User: The target is a peptidase C39-like domain-containing protein.

Target sequence: MTGVNMRFEFYNENPAGRNVGDCTVRAISKALGQSWDATYWNLCIEGNLLKDMPSSNAVWGAYLRRQGFERDIVRDDMSVADFATENPHGTYILALSGHVVCVQDSIIYDTWDSGNEIVLYYWMKED

Starting nanobody, numbered sequentially: DVQLVESGGGLVQPGGSLRLSCAASESGFIILRIAWYRQGPGEQRELVAVILGSGRTRYADSVKGRFTISRDNAKNMVYLLMSNLRPEDTAVYYCNRRKSGPWGQGTQVTVSS

Folding the sequences together gives this model.
Amino acid sequence: MTGVNMRFEFYNENPAGRNVGDCTVRAISKALGQSWDATYWNLCIEGNLLKDMPSSNAVWGAYLRRQGFERDIVRDDMSVADFATENPHGTYILALSGHVVCVQDSIIYDTWDSGNEIVLYYWMKED
Amino acid sequence: DVQLVESGGGLVQPGGSLRLSCAASESGFIILRIAWYRQGPGEQRELVAVILGSGRTRYADSVKGRFTISRDNAKNMVYLLMSNLRPEDTAVYYCNRRKSGPWGQGTQVTVSS
């Protein structure tokens, strides 16, 4: 049977099972293969270093840069699904309006299928 | 997927210069992030230079100061200007959006006296 491509996989490793505005912790935990707890604390440490909230773009961006990621732009009107299709290998963290999602090896890891959302910019790590 | 085509390679003496070009095989494809890679005889493919969609550039330590990556958006082209070439720069050079491929045929650069 050809052809069911799993594009979206539910992912929530919050230890309490909550979905509480922790999208940056969620996406980064998947991208780095580290626990929700470790990610939370590392973002807090980065926030303390920068004297800014851990969820701010400046803080989670600085943390990713420390981990070897680079930020770059996409074409206008590119959806998360388009991104996943065009980038079939690797790990990416995508910034959306009010949301952050991990795409890894063509799979969208989120708490809902965010495939139709528009990508504002992304982070990737060169292998 | 859009194929990228490398050109501009050749035989050059040590200390010489070459400019490599990277073009999309289809008109209308907008080239954003492009990286140049190279693979020498018996070696693994290695990153040489990157130009981001934003215009920022990054270079491997072995080529910094000698190679320049640039983009001409009007022509939808990315270039690698290689100056002060050395025998160890001999390799097949590839351009690609991502390390994971797909890879083109590459363009051979040979630096020999």
């Amino acid at each position: 049977m050809t052809g069911v491509n799993m594009r979206f996989e539910f992912y929530n490793e919050n230890p309490a099972g909550r979905n509480v505005g922790d999208c940056t912790v969620r996406a980064i935990s998947k991208a780095l293969g580290q626990s929700w707890d470790a990610t939370y604390w590392n973002l807090c440490i980065e926030g303390n270093l920068l004297k800014d909230m851990p969820s701010s773009n400046a803080v989670w961006g600085a943390y990713l840069r420390r981990q070897g990621f680079e930020r770059d732009i996409v074409r206008d009107d590119m959806s998360v699904a388009d991104f996943a299709t065009e980038n079939p290998h690797g790990t990416y963290i995508l910034a959306l309006s009010g949301h952050v999602v991990c795409v890894q090896d063509s799979i969208i890891y989120d708490t809902w299928d965010s495939g139709n959302e528009i990508v504002l910019y992304y982070w990737m790590k060169e292998d | 997927d859009v194929q990228l085509v490398e050109s501009g390679g050749g035989l050059v003496q040590p200390g010489g210069s070459l400019r490599l070009s990277c073009a999309a095989s289809e008109s209308g494809f907008i080239i954003l992030r492009i990286a140049w890679y190279r693979q020498g005889p018996g070696e693994q493919r290695e990153l040489v230079a990157v130009i981001l969609g934003s215009g920022r550039t990054r270079y491997a330590d072995s080529v910094k100061g000698r190679f320049t990556i640039s983009r001409d958006n009007a022509k939808n082209m990315v270039y690698l200007l290689m100056s002060n070439l050395r025998p160890e720069d001999t390799a097949v050079y590839y351009c690609n959006r991502r390390k994971s491929g797909p890879w083109g045929q590459g363009t051979q650069v040979t630096v020999s006296s």

All structures and effects discussed here are computed predictions of the binding interface, not measurements.

In the first trial, what do the binder mutations Lys99→Arg and Gly101→Ala do to binding?

Advisor: They strengthen predicted binding, and both enter the parent sequence, the best design so far. In CDR3, Lys99 rests against the target's Asp127, whereas Arg99 only grazes it. Neither residue at 101 makes a lasting target contact, so the contacts don't explain the gain.

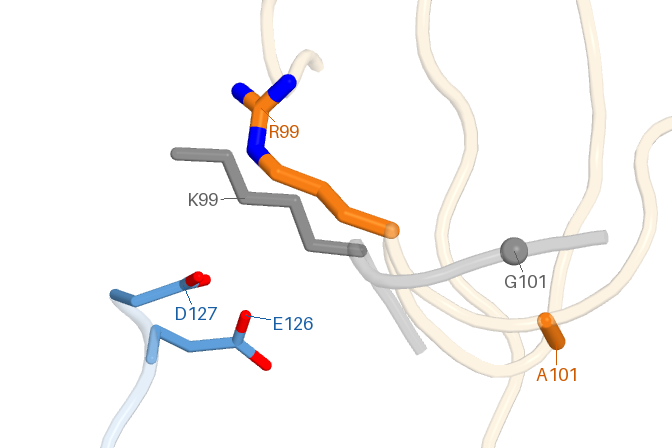
Lys99→Arg and Gly101→Ala near the target's Glu126 and Asp127, with old side chains gray, new ones orange and target residues blue. Each close-up shows one of several predicted models, with close polar atoms joined by dashes; the text goes by what most predictions agree on, which may be fewer bonds.

User: Does Leu32→Thr make the nanobody a weaker binder?

Advisor: Yes, it is predicted to be weaker. Leu32, in CDR1, sits against the target's Val74, and the shorter, more polar threonine loses that hydrophobic contact. A new salt bridge from the binder's Arg58 to the target's Glu126 apparently fails to compensate.

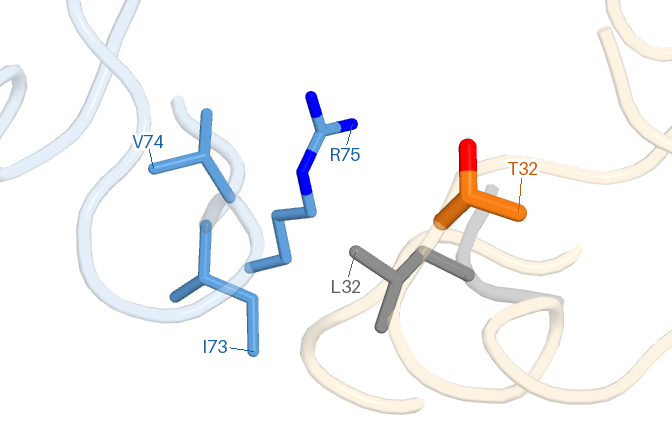
Leu32→Thr beside the target's Ile73, Val74 and Arg75.

User: Can Arg33→Lys improve affinity?

Advisor: No, predicted affinity drops sharply. Arg33, in CDR1, forms a salt bridge with the target's Glu126, and the lysine variant has no reliable bound pose. The charge is unchanged, so arginine's longer reach or broad guanidinium group probably matters.

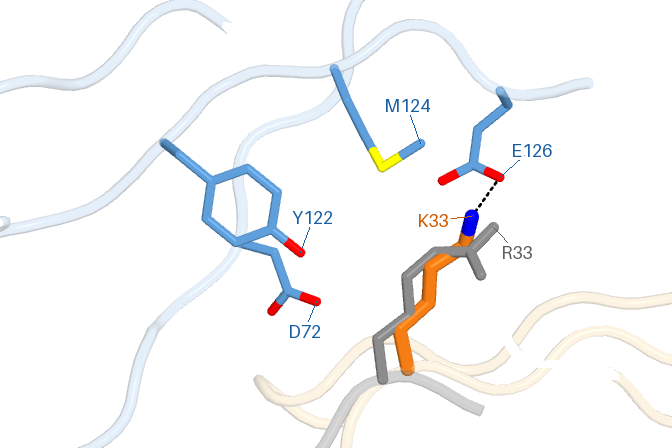
Arg33→Lys with the target's Asp72, Tyr122, Met124 and Glu126.

User: Does Ser54→Phe make the binder stick better?

Advisor: No, modelled binding gets worse. This CDR2 position keeps its backbone hydrogen bond to the target's Asp72, and the ring adds contact with Arg71, Asp72 and Ile73. A greasy ring may suit this largely charged stretch poorly, though the contacts alone don't account for the loss.

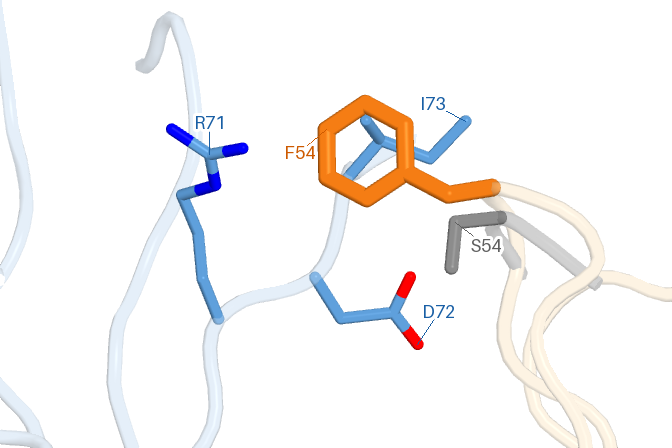
Ser54→Phe beside the target's Arg71, Asp72 and Ile73.

User: What do Leu52→Thr and Ser100→Gln do together?

Advisor: They greatly weaken predicted binding. In the parent sequence, Leu52 in CDR2 leans on the target's Asp72, and Ser100 in CDR3 on its His89. The variant cannot be placed with confidence, and either the shorter side chain at 52 or the longer one at 100 could be responsible.

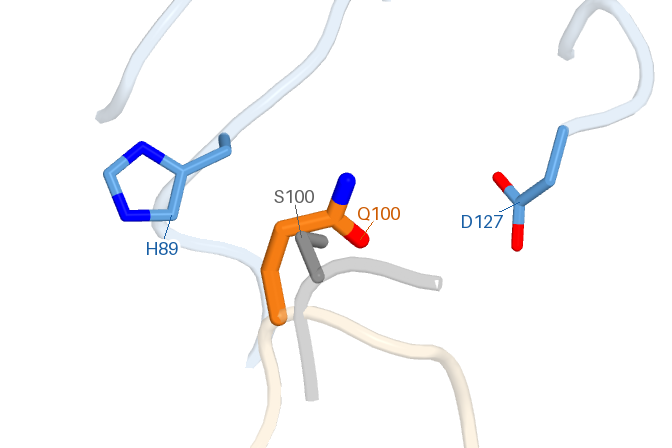
Ser100→Gln near the target's His89 and Asp127.

User: Is the binder weaker with Leu32→Val, Arg58→Leu and Ser100→Pro?

Advisor: Yes, much weaker in the prediction, with no dependable pose. The mutations shorten the side chain touching the target's Val74, remove the charge that pairs CDR2's Arg58 with its Glu70, and stiffen the backbone beside its His89. Their individual effects can't be separated.

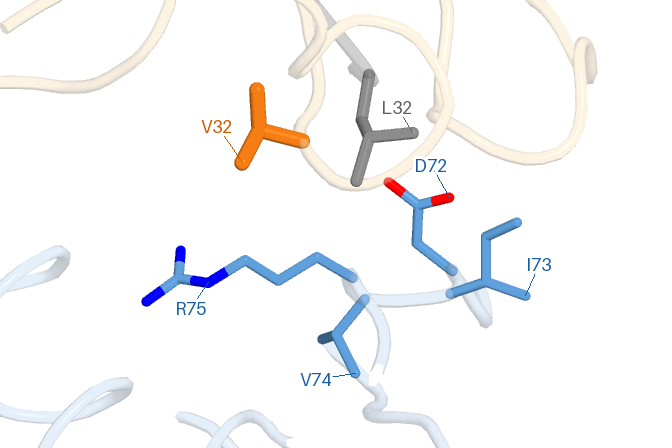
Leu32→Val beside the target's Asp72, Ile73, Val74 and Arg75.

User: Do Leu52→Arg and Arg98→Gln raise affinity?

Advisor: No, computed affinity falls steeply, and no convincing complex emerges. Leu52 normally touches the target's Asp72. Arg98, in CDR3, hydrogen bonds to the target's Asn87 and Tyr92 and lies against Tyr92 and Met124. Glutamine may be too short to preserve that network, but the bulky new arginine at 52 could also contribute.

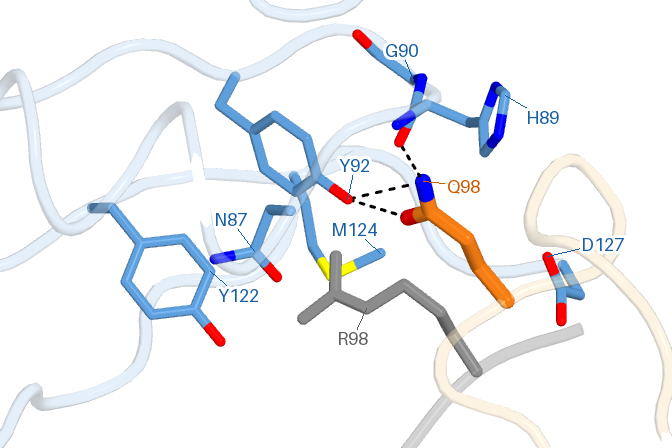
Arg98→Gln among the target's Asn87, His89, Gly90, Tyr92, Tyr122, Met124 and Asp127.

User: Would Leu32→Ile with Arg97→Leu make it stick better?

Advisor: No, predicted binding is far worse, and the pose becomes uncertain. Arg97, in CDR3, hydrogen bonds to the target's Asn87 and the backbone of Glu86, which a leucine side chain cannot do. That is a plausible cause, although isoleucine's different branching might also disturb the fit against the target's Val74.

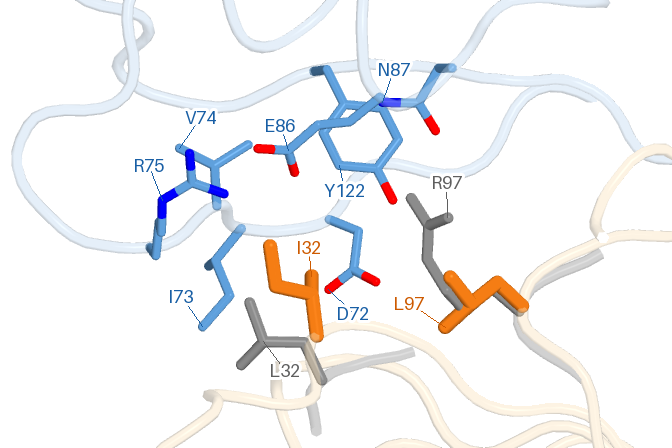
Leu32→Ile and Arg97→Leu laid onto the parent's pose, with target residues including Val74, Glu86 and Asn87.

User: What do Leu32→Phe and Ser54→His do to binding?

Advisor: Nothing notable; predicted binding holds steady, so the parent sequence stays. The pose shifts, with Phe32 meeting the target's Met78, Phe83 and Tyr122 instead of Val74. His54 keeps the backbone hydrogen bond to the target's Asp72 and touches Asp72 and Ile73. Binder residues 98 to 100 gain contacts with the target's Asp127, while Leu52 leaves Asp72. These gains and losses seem to cancel.

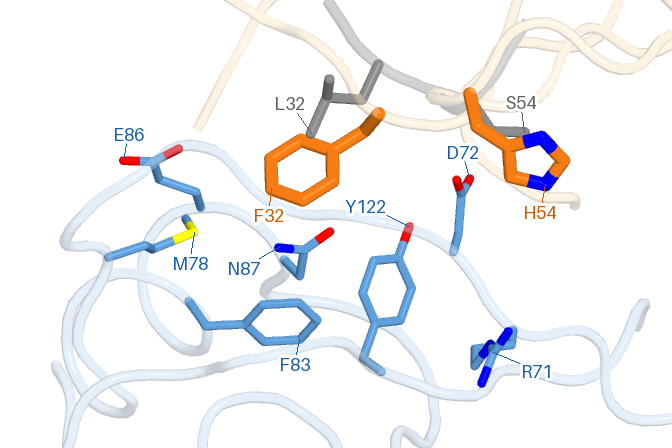
Leu32→Phe and Ser54→His, with the old binder laid onto the new pose, near target residues including Asp72, Met78, Phe83 and Tyr122.

User: Does Leu52→Lys weaken the binder?

Advisor: Yes, the model has it weaker. Lysine keeps leucine's contact with the target's Asp72 and adds contact and a salt bridge with Glu70, which looks favorable. However, the binder's Arg58 already pairs with Glu70 in the parent sequence, so a second positive charge there may be redundant or repelled.

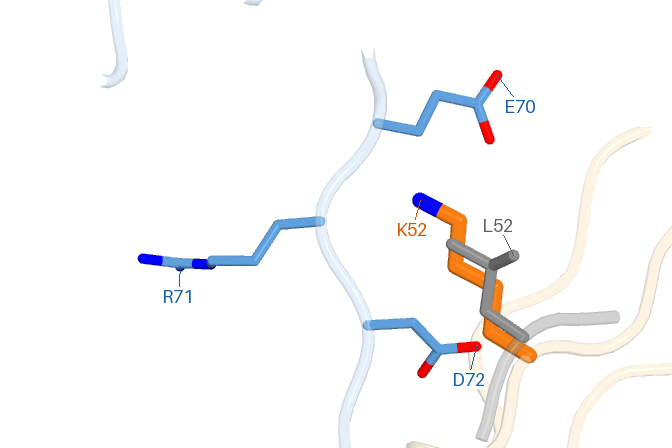
Leu32's CDR2 counterpart is not drawn; Leu52→Lys appears beside the target's Glu70, Arg71 and Asp72.

User: Does affinity improve with Leu32→Glu and Arg33→His?

Advisor: No, predicted affinity drops heavily, leaving no trustworthy pose. Glutamate puts a charge where leucine meets the target's hydrophobic Val74. Histidine, short and mostly neutral, is a poor substitute in the salt bridge to the target's Glu126. Either could be damaging.

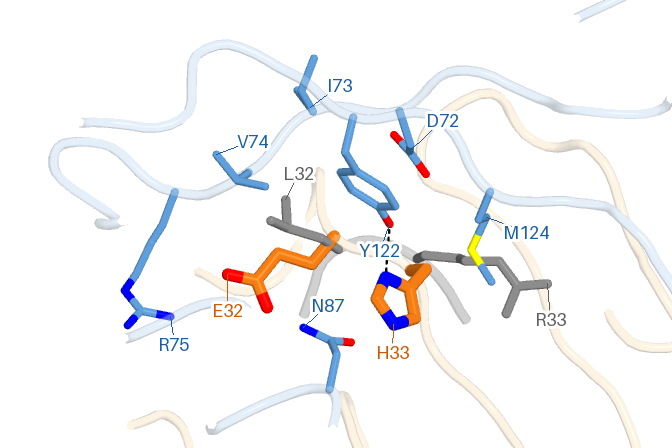
Arg33→His and Leu32→Glu near target residues including Val74, Tyr122 and Met124.

User: Do Arg56→Tyr and Ser100→Lys help it stick?

Advisor: No, modelled binding stays roughly where it was, and neither is kept. Tyrosine removes a like-charge encounter between CDR2's Arg56 and the target's Arg65, but finds no stable contact of its own. Lys100 touches the target's His89 as serine does, suggesting that this position has room for a longer side chain.

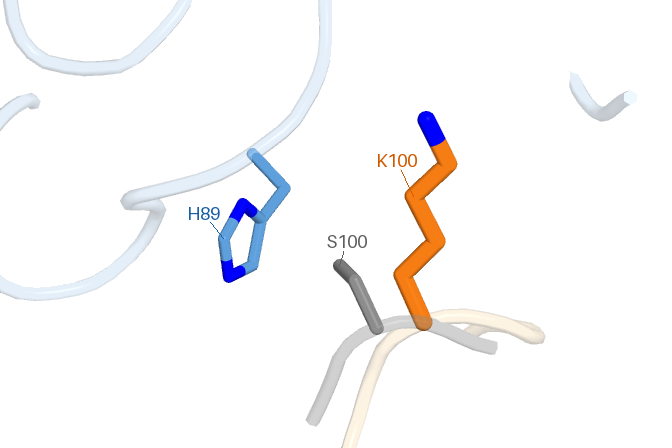
Ser100→Lys beside the target's His89.

User: What does Arg58→Thr do to binding?

Advisor: It strengthens predicted binding and joins the parent sequence. Threonine gives up arginine's contact and salt bridge with the target's Glu70, and the binder's Leu32 slips off Val74. Elsewhere, the binder's Tyr37 meets the target's Glu126, while Arg98 touches Gly90 and hydrogen bonds to the backbone of Lys125. Releasing one salt bridge may let the binder settle better against the target's C-terminal loop.

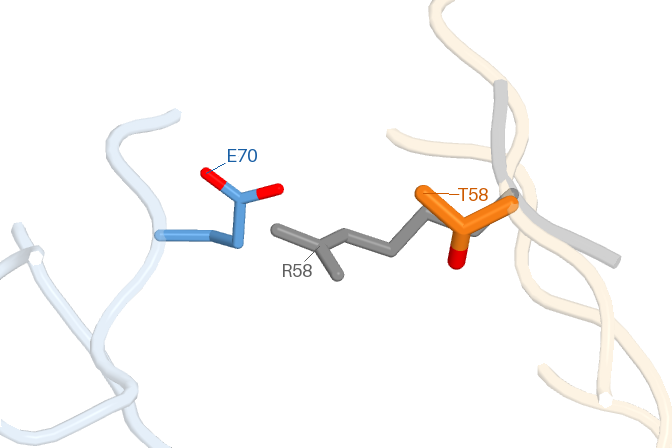
Arg58→Thr near the target's Glu70.

User: Do Gly53→Glu, Arg97→Gly and Ser100→Thr make a weaker binder?

Advisor: Yes, a far weaker one by prediction, with no credible pose. Gly53, in CDR2, hydrogen bonds through its backbone to the target's Asp72, so glutamate brings bulk and a like charge there. Glycine at 97 cannot make arginine's bonds to the target's Glu86 backbone and Asn87. Threonine might disturb Ser100's present hydrogen bond to the target's Asp127. No single cause can be picked out.

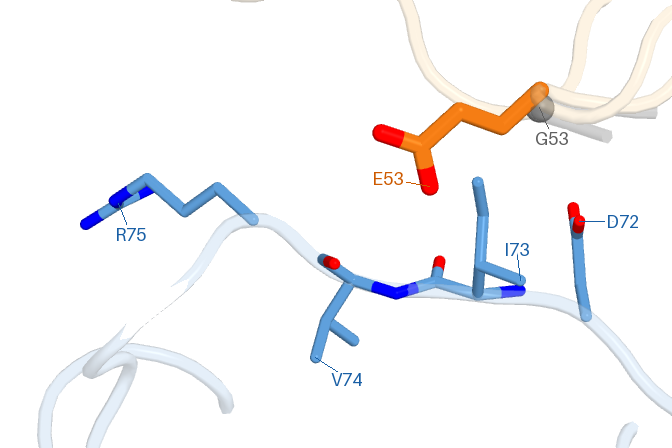
Gly53→Glu laid onto the parent's pose, beside the target's Asp72, Ile73, Val74 and Arg75.

User: Do Phe29→Tyr, Ile31→Phe and Leu52→Lys improve affinity?

Advisor: Yes, predicted affinity improves greatly, and all three enter the parent sequence. In CDR1, Tyr29 reaches the target's Glu86, where phenylalanine has no steady partner, and Phe31 adds Ile73 to isoleucine's contacts with Val74 and Arg75. Lys52 still touches the target's Asp72 and forms a salt bridge with Glu70.

The binder's Gly28 also gains a backbone hydrogen bond to the target's Arg75, and Leu32 meets Val74 and Met78. In exchange, the binder's Tyr37 leaves Glu126 and its Arg98 leaves Gly90. Lys52 alone hurts the earlier parent; it may fit now because Arg58 no longer competes for Glu70, or the aromatic changes may carry the gain.

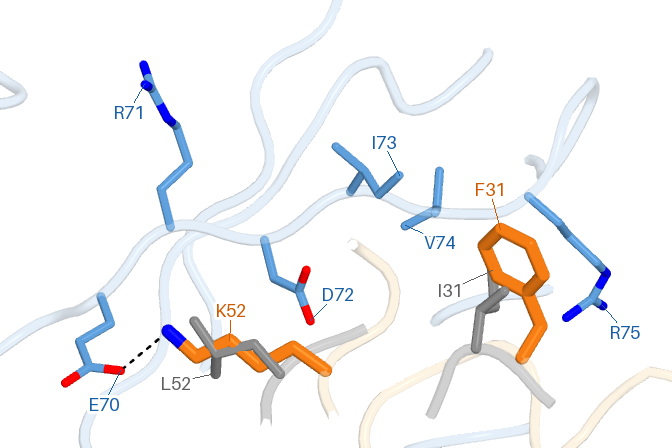
Ile31→Phe and Leu52→Lys along the target's stretch from Glu70 to Arg75.

User: Does the binder stick better with Tyr29→Ile and Arg33→Lys?

Advisor: No, predicted binding is much worse. Ile29 still touches the target's Glu86, and Lys33 keeps the salt bridge to Glu126 but loses arginine's contact with Met124. The binder's Phe31 and Leu32 lose the target's Val74 and Phe83, respectively, while its Ser54 gains Ile73. Since Arg33→Lys is also costly alone, it is the likelier cause, though Ile29 may contribute.

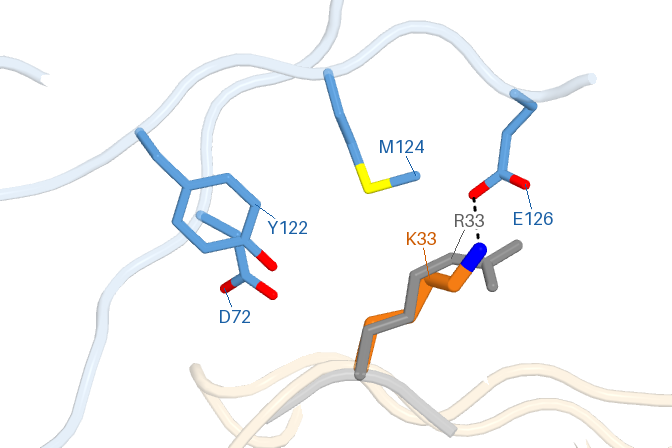
Arg33→Lys with the target's Asp72, Tyr122, Met124 and Glu126.

User: Which design is best overall?

Advisor: The one carrying Phe29→Tyr, Ile31→Phe, Leu52→Lys, Arg58→Thr, Lys99→Arg and Gly101→Ala. It is predicted to bind far better than the start, with a confidently modelled interface.

Final sequence: DVQLVESGGGLVQPGGSLRLSCAASESGYIFLRIAWYRQGPGEQRELVAVIKGSGRTTYADSVKGRFTISRDNAKNMVYLLMSNLRPEDTAVYYCNRRRSAPWGQGTQVTVSS

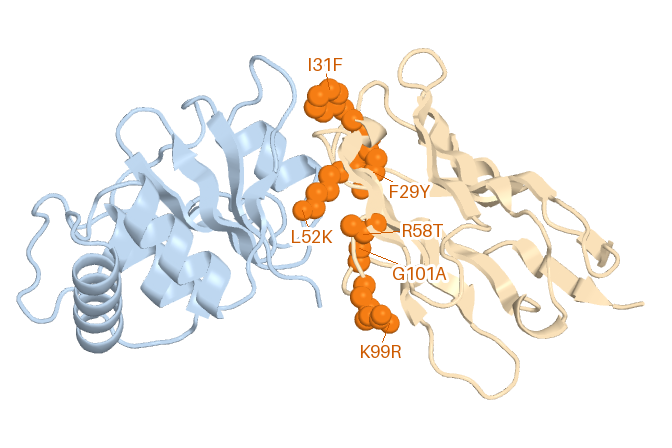
The final complex, with the target pale blue, the binder pale orange and the side chains that differ from the start as orange spheres.

User: What does this target want from a binder?

Advisor: The predictions favor a hydrophobic CDR1 flanked by charged and hydrogen-bonding contacts. The binder's Phe31 and Leu32 cover the target's Ile73, Val74, Met78 and Phe83, with Tyr29 against Glu86. Position 33 favors arginine, which both pairs with the target's Glu126 and lies on Met124.

In CDR2, Gly53 and Ser54 hold the target's Asp72 through their backbones, and the best design combines Lys52, paired with Glu70, with a small, neutral Thr58. In CDR3, Arg97 and Arg98 bond to the target's Asn87 and Tyr92, while residues 98 to 100 surround its Asp127. The case for those two arginines rests on contacts and combined mutations.

The predictions argue against replacing Arg33, even with lysine, against a small polar residue at 32 or phenylalanine at 54, and against pairing Lys52 with Arg58. An added contact or salt bridge does not by itself ensure better predicted binding.